Antibody Fv designs against a putative quinol monooxygenase

The binder covers a mixed surface on a putative quinol monooxygenase from an unclassified Formosa, where helices meet strands and nearby loops. Everything said here about structures and binding is computed, and none of it is measured.

Target sequence: MKNQLSIIAKISAKAEHTEFVKDALLHLVKASRPDKGCINYNLLQDNTDKNSFVVYENWKDEAALDLHLNTAHFKAFMEKTEGMLSEFTVNKMTMIS

Starting Fv: VH: EVQLVESGGGLVQPGGSLRLSCAASGFTISNYNMSWVRQAPGKGLEWVSVITSGGDTNYADSVKGRFTISRHNSKNTLYLQMNSLRAEDTAVYYCARIKLGIDVWGQGTTVTVSS VL: DIVMTQSPSFLSASVGDRVTITCRASQGNLIYRPAWYQQKPGKAPKLLIYATNTLESGVPSRFSGSGSGTEFTLTISSLQPEDFATYYCQQRDFNLRFTFGQGTKLEIK

Folding the sequences together gives this model.
Amino acid sequence: MKNQLSIIAKISAKAEHTEFVKDALLHLVKASRPDKGCINYNLLQDNTDKNSFVVYENWKDEAALDLHLNTAHFKAFMEKTEGMLSEFTVNKMTMIS
Amino acid sequence: EVQLVESGGGLVQPGGSLRLSCAASGFTISNYNMSWVRQAPGKGLEWVSVITSGGDTNYADSVKGRFTISRHNSKNTLYLQMNSLRAEDTAVYYCARIKLGIDVWGQGTTVTVSS
Amino acid sequence: DIVMTQSPSFLSASVGDRVTITCRASQGNLIYRPAWYQQKPGKAPKLLIYATNTLESGVPSRFSGSGSGTEFTLTISSLQPEDFATYYCQQRDFNLRFTFGQGTKLEIK
């Protein structure tokens, strides 16, 4: 029916920056949910490694994701957290169930 | 005013060593990721090395094992120690501050490696 | 490392022309988006655009950036005499490994 795109972003903070990064991620979530073509945008924190986060995102299509990556709030997140992360990876996924 | 000023370039023989310095003003160098970028005569830009705000380093394959980036935080100065120099290292070397792009560049210092 | 390939390598144009320079990445990057630099002879490069399409402060609005996936462009909407220069695109990864395109020299016709 649709070209829906799922995103798993793994983001780990350096230990001394975890609370700042968590707050930056919470702000990013709030700002991103209204983005055109955003289906949902969810922040998860690992139960064991509190420095480790996952952002689970669903987008209408790849064009919607591209618009999101060009938003002021995404760019602000990147600027604010530069140098504070130990991991940042993004995987494109297809929902199969 | 934010400024980067390089020094330490010069003429050196192959196999020799040279240390470049970059004095920063208007900002605290240890709060930023800092880099060296070079440009051989008539050629394009080539990234050389980076030091992160946290002190982690990385190098282009062409210089790995020969060059060492470092900084002295109280002097607000970035360094590039260049050992085992080769003719292909001849270039203008720029000091660079990294944000989402390289937003501050120095004027460059020239290194010439020649017999 | 991501290889950045610019086209054209050389461009001859007249004042007032609209010009477009293309940069193609060997692989996409969903996190770090490209930057563009202008360099005049004997001078350090100058940041024009970062994060695909964000204009650096003080850069004239005739410069714009666009692109997605592996293809990115720099556009000058109405070429001015001071715009004759060499232009570089640039990509980075998480570990701050930078790669530059080979450059596009823009000359007056």

HC and LC denote the binder's heavy and light chains, and numbering is sequential along each chain. Each mutant is made from, and compared with, the parent, meaning the best design so far.

Mutant 1. Once HC T52D and LC I31V/T54D are made, the predicted interaction with the target is strengthened. In CDR-L2, LC D54 turns a hydrogen bond to target K75 into a salt bridge. The shorter LC V31, in CDR-L1, keeps target F88 and trades M78 and V90 for F74, while HC position 52 makes no lasting contact before or after. Nearby, LC N29 picks up target E62, L65 and D66 as LC L30 leaves V90 and K92. The new charge pair plausibly helps, but no swap is tested alone. This mutant becomes the parent.

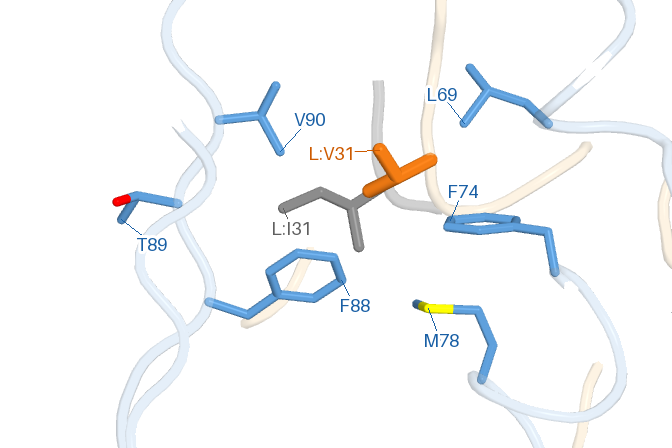
LC I31V beside target F74, M78, F88 and V90, with the old side chain gray, the new one orange and target residues blue. Throughout, dashed lines are the polar contacts of just the one model drawn; a bond that most other predictions lack is treated as absent in the text.

Mutant 2. Benchmarked against the parent, HC G54H with LC G28D places lower for predicted binding. HC position 54, in CDR-H2, goes from grazing target K14 to packing and hydrogen bonding with H17 and G83. LC D28 turns a glancing contact with target K92 into a salt bridge. However, LC N29 loses target E62 and L65, and HC L100 loses E79, which may outweigh the gains. Neither swap is kept.

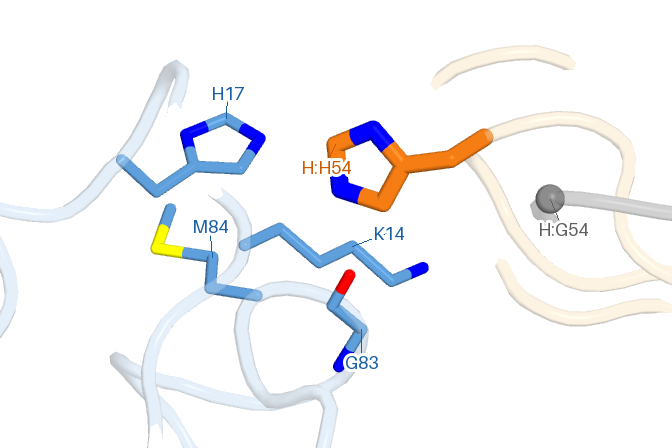
HC G54H with target K14, H17, G83 and M84.

Mutant 3. HC L100R brings a loss in predicted binding. This CDR-H3 residue lies against target E79 as either leucine or arginine, but the added positive charge forms no salt bridge. LC N29 also lets go of target E62, L65 and D66. An acid nearby evidently does not guarantee a charge pair, and the parent stays.

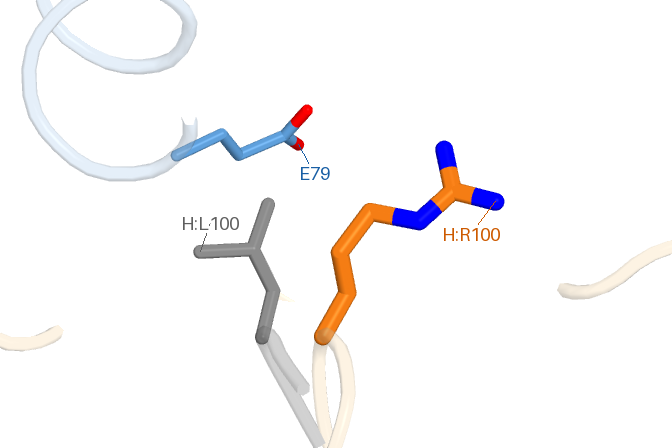
HC L100R next to target E79.

Mutant 4. If LC R92N is engineered in, the target is predicted to find the Fv a much looser partner. In the parent, this CDR-L3 arginine forms a salt bridge with E82 in a target loop. Asparagine is shorter and neutral, and the mutant cannot be placed on the target with confidence. The bridge may be an anchor, and arginine is retained.

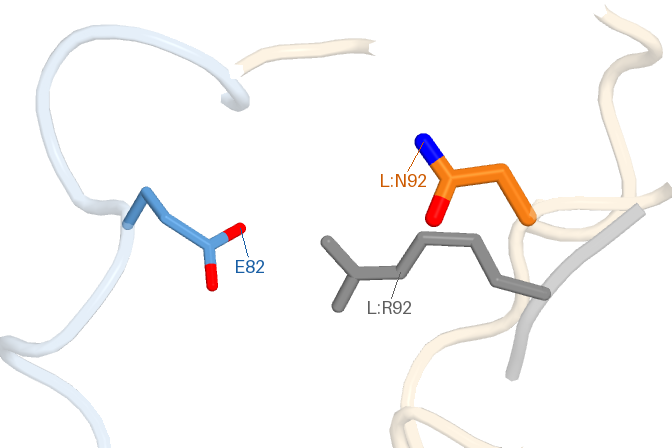
LC R92N, overlaid on the parent's pose, with target E82.

Mutant 5. With HC G54D/L100M in place, the modelled interaction grows stronger. Where glycine only brushed target K14, aspartate packs against the lysine and forms a salt bridge. HC M100 lies on target E79 just as leucine did. The charge pair is the more visible change, though the swaps are not separated. Both pass into the new parent.

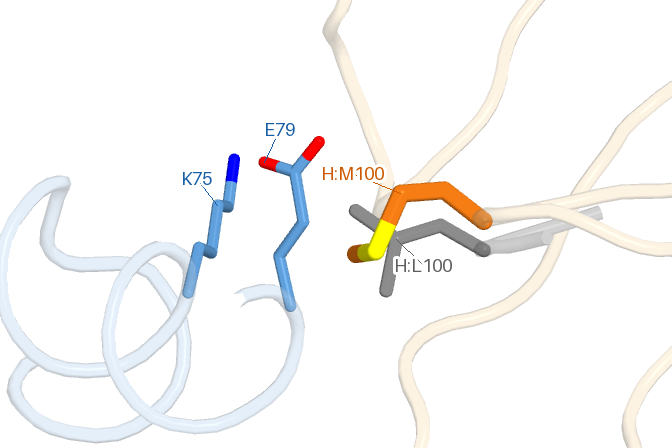
HC L100M with target K75 and E79.

Mutant 6. Set against the parent, LC N53V/R92K/L96M falls far lower for predicted binding. No reliable pose emerges. Valine cannot supply the side-chain hydrogen bond that LC N53 offers target K75, and lysine keeps the charge of LC R92 but lacks its reach and broad guanidinium group for target E82. LC L96 had only skimmed E82. The blame cannot be divided, and all three swaps are dropped.

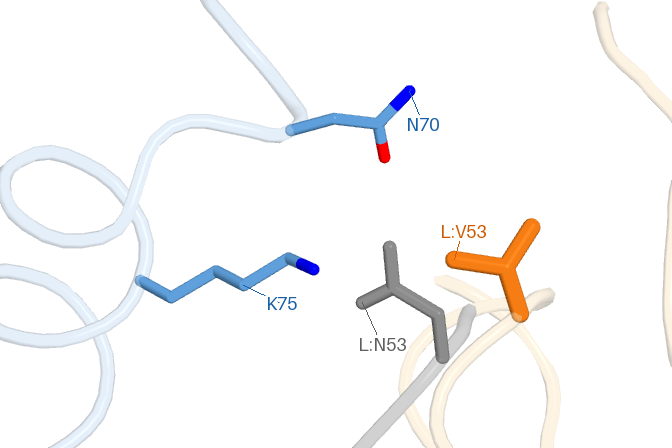
LC N53V with target N70 and K75.

Mutant 7. For LC A51Y, the computed consequence is a large loss of binding. The CDR-L2 alanine sits against target K75 and hydrogen bonds to it through the backbone. Tyrosine keeps the packing but loses the bond. LC R33 and T52 also lose their hydrogen bonds to target N70, and LC N29 its bond to D66. The ring probably crowds a close fit against the helical surface, so alanine stays.

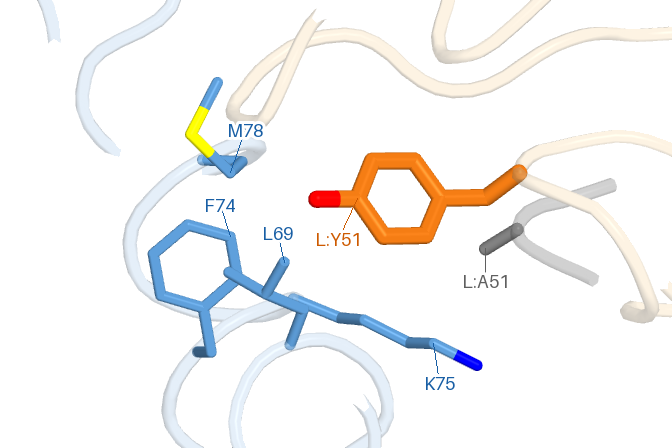
LC A51Y among target L69, F74, K75 and M78.

Mutant 8. Given LC V31I/Y32F/R92A, the Fv is expected to be a far looser partner. In the parent, LC V31 rests on target F74 and LC Y32 on M78. Both replacements are conservative, whereas alanine at LC 92 removes the bridge to target E82. The mutant's pose is too uncertain to read, but mutant 4 suggests that losing the arginine could be enough. The parent is unchanged.

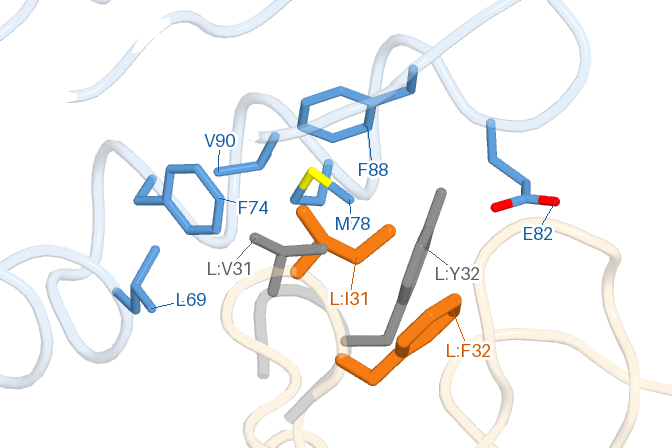
LC V31I/Y32F, overlaid on the parent's pose, with target F74, M78, F88 and V90.

Mutant 9. Once LC N53G is made, the predicted interaction is severely undermined. Glycine removes the amide that hydrogen bonds to target K75 and may also make CDR-L2 more flexible. No dependable placement is found. Because the swap comes alone, it shows that this asparagine matters in its own right, and the parent keeps it.

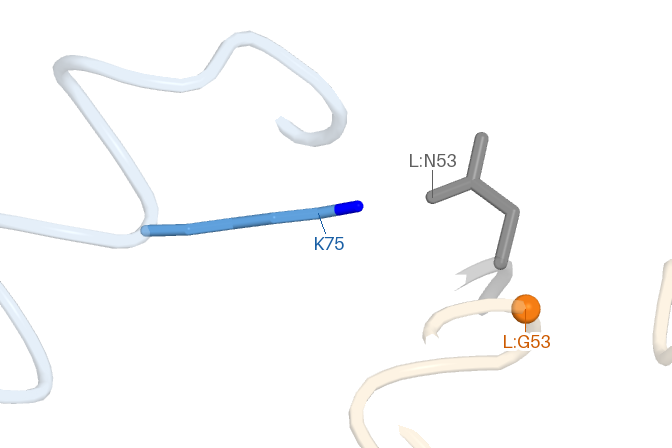
LC N53G next to target K75.

Mutant 10. Compared with the parent, LC N53Q/R92A comes out far lower for computed binding. Glutamine keeps an amide for target K75 but holds it one carbon farther out, and alanine cannot pair with target E82. The pose is unresolved. With the arginine gone too, this says little about glutamine itself, and neither swap is carried forward.

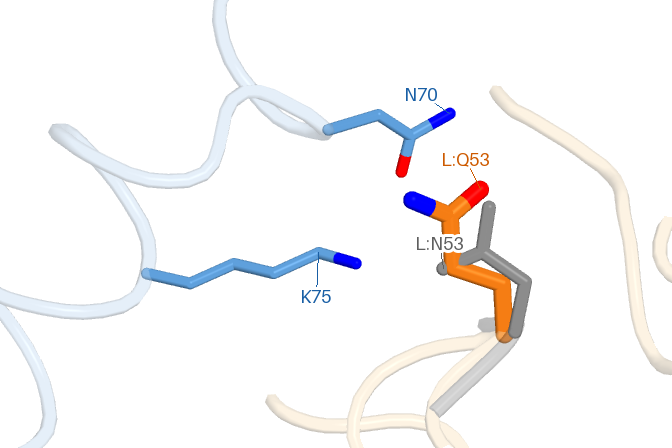
LC N53Q, overlaid on the parent's pose, with target N70 and K75.

Mutant 11. HC G101R yields a gain in predicted binding. The CDR-H3 glycine had no steady contact, whereas arginine forms a salt bridge with target E79. Next door, HC M100 extends its packing to target M78 and E82, although HC N33 gives up a hydrogen bond to E82. Position 101 appears to present the charge to E79 in a way that position 100 did not in mutant 3. This is the new parent.

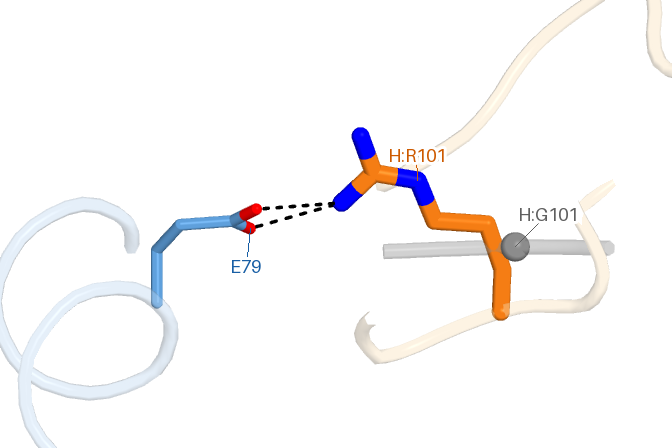
HC G101R next to target E79.

Mutant 12. If HC D54L and LC Y32P/R33I are introduced, the target is predicted to hold the Fv much more loosely. Leucine cannot form the salt bridge to target K14. Proline removes the ring that covered target M78 and F88, and it constrains the CDR-L1 backbone. Isoleucine cannot reproduce the salt bridge to target D66 or the hydrogen bond to N70 made by LC R33. Any of these could account for the lack of a trustworthy pose, and none is kept.

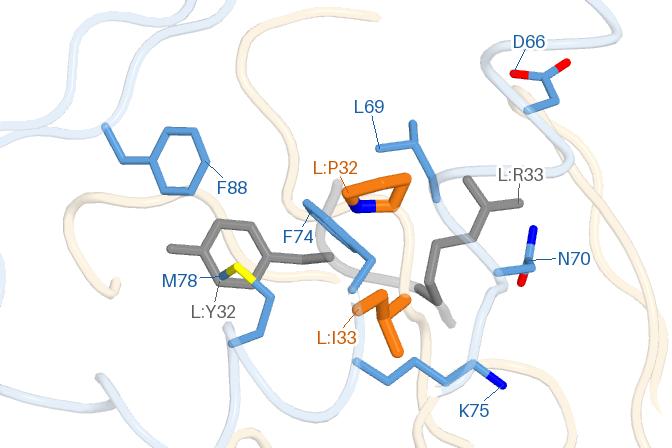
LC Y32P/R33I with target D66, L69, N70, M78 and F88.

Mutant 13. After HC I98R and LC V31Q, the modelled interaction is greatly weakened. HC I98 only grazed target E82, and arginine there finds no stable partner. LC Q31 leaves target F74, packs against M78, F88 and V90, and hydrogen bonds to the F88 backbone. LC N29 loses target E62 and L65, and HC M100 loses E79. An unpaired charge and a polar group in a greasy patch may both be costly, but they are not tested apart. The parent stands.

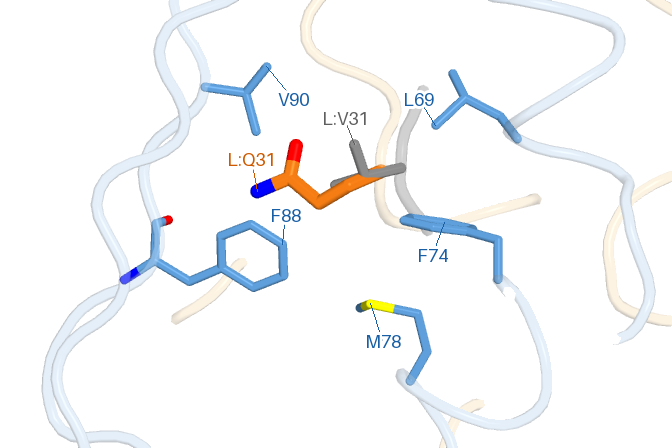
LC V31Q among target F74, M78, F88 and V90.

Mutant 14. Measured against the parent's prediction, HC D54W/M100A/R101K scores far lower for binding. Tryptophan puts neutral bulk where aspartate paired with target K14, and alanine strips away most of the side chain lying across M78, E79 and E82. Lysine might still pair with target E79, but there is no credible pose in which to check. The swaps are discarded together.

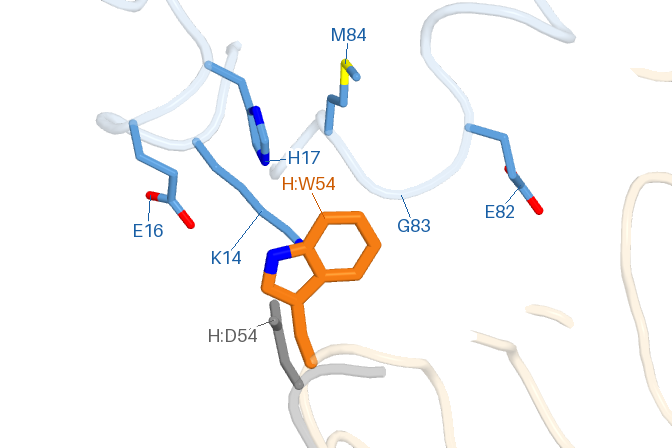
HC D54W, overlaid on the parent's pose, with target K14, E16, H17 and E82.

Mutant 15. The predicted result of HC M100F with LC R33Y is a large drop in binding. HC F100 keeps methionine's packing partners and adds a backbone hydrogen bond to target E82. LC Y33 abandons target D66 and N70, bonding to the L69 backbone and resting on F74, K75 and M78 instead. The pose shifts, the bridges from HC D54 to target K14 and HC R101 to target E79 break, and HC D56 ends up near the like-charged target E16. The new packing seems a poor trade for those charge pairs, and the parent is retained.

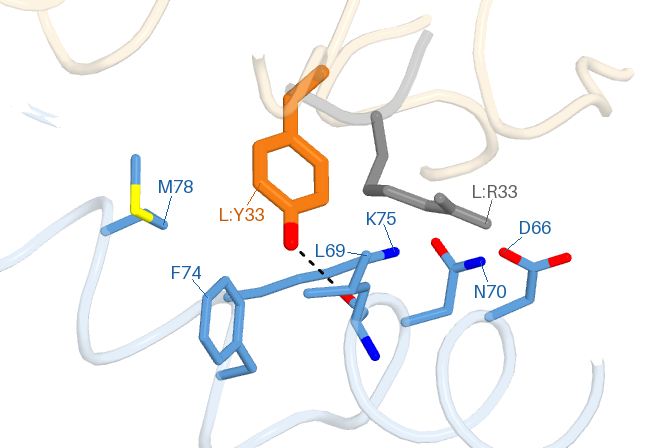
LC R33Y with target D66, L69, N70, F74, K75 and M78.

Mutant 16. If LC R92M is built in, the Fv is expected to be a far looser partner for the target. Methionine is long but uncharged, and the bridge to target E82 gives way to no lasting contact. LC N29 also loses hydrogen bonds to target E62 and D66, and LC Y32 comes off F88. Length alone appears insufficient here, and the swap is not kept.

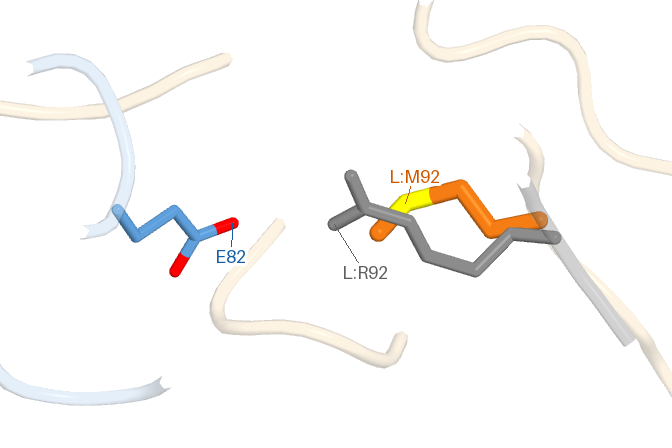
LC R92M next to target E82.

The best design overall is mutant 11, which carries HC T52D/G54D/L100M/G101R and LC I31V/T54D. Its predicted binding is far better than that of the starting Fv, and its interface is modelled with confidence.

Final Fv: VH: EVQLVESGGGLVQPGGSLRLSCAASGFTISNYNMSWVRQAPGKGLEWVSVIDSDGDTNYADSVKGRFTISRHNSKNTLYLQMNSLRAEDTAVYYCARIKMRIDVWGQGTTVTVSS VL: DIVMTQSPSFLSASVGDRVTITCRASQGNLVYRPAWYQQKPGKAPKLLIYATNDLESGVPSRFSGSGSGTEFTLTISSLQPEDFATYYCQQRDFNLRFTFGQGTKLEIK

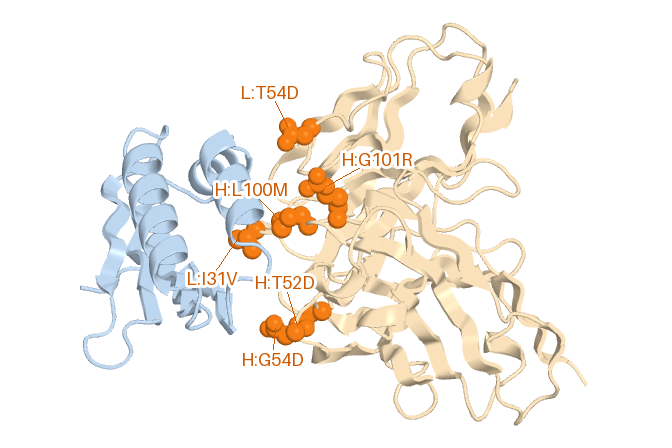
The final complex, with the target pale blue, the binder pale orange and side chains that differ from the start as orange spheres.

The predictions favor a binder that answers this target's charges from well-placed positions. Arginine at LC 92 for target E82 has the strongest support, since every mutant lacking it fares far worse, including one with lysine among other swaps. Arginine at HC 101 for target E79 helps on its own. Aspartates at HC 54 and LC 54, for target K14 and K75, and arginine at LC 33, for D66, also belong to the favored set, though each is changed only alongside other swaps. Target K75 further favors asparagine at LC 53 and a small residue at LC 51.

For the nonpolar surface, the favored design sets LC V31 and Y32 against target F74, M78 and F88, and HC M100 across M78, E79 and E82. LC F94, never varied, covers target L85 to F88. The predictions disfavor bulk at LC 51, glycine at LC 53, charges that find no partner, and new contacts that come at the expense of existing salt bridges or the hold of LC N29 on target E62, L65 and D66.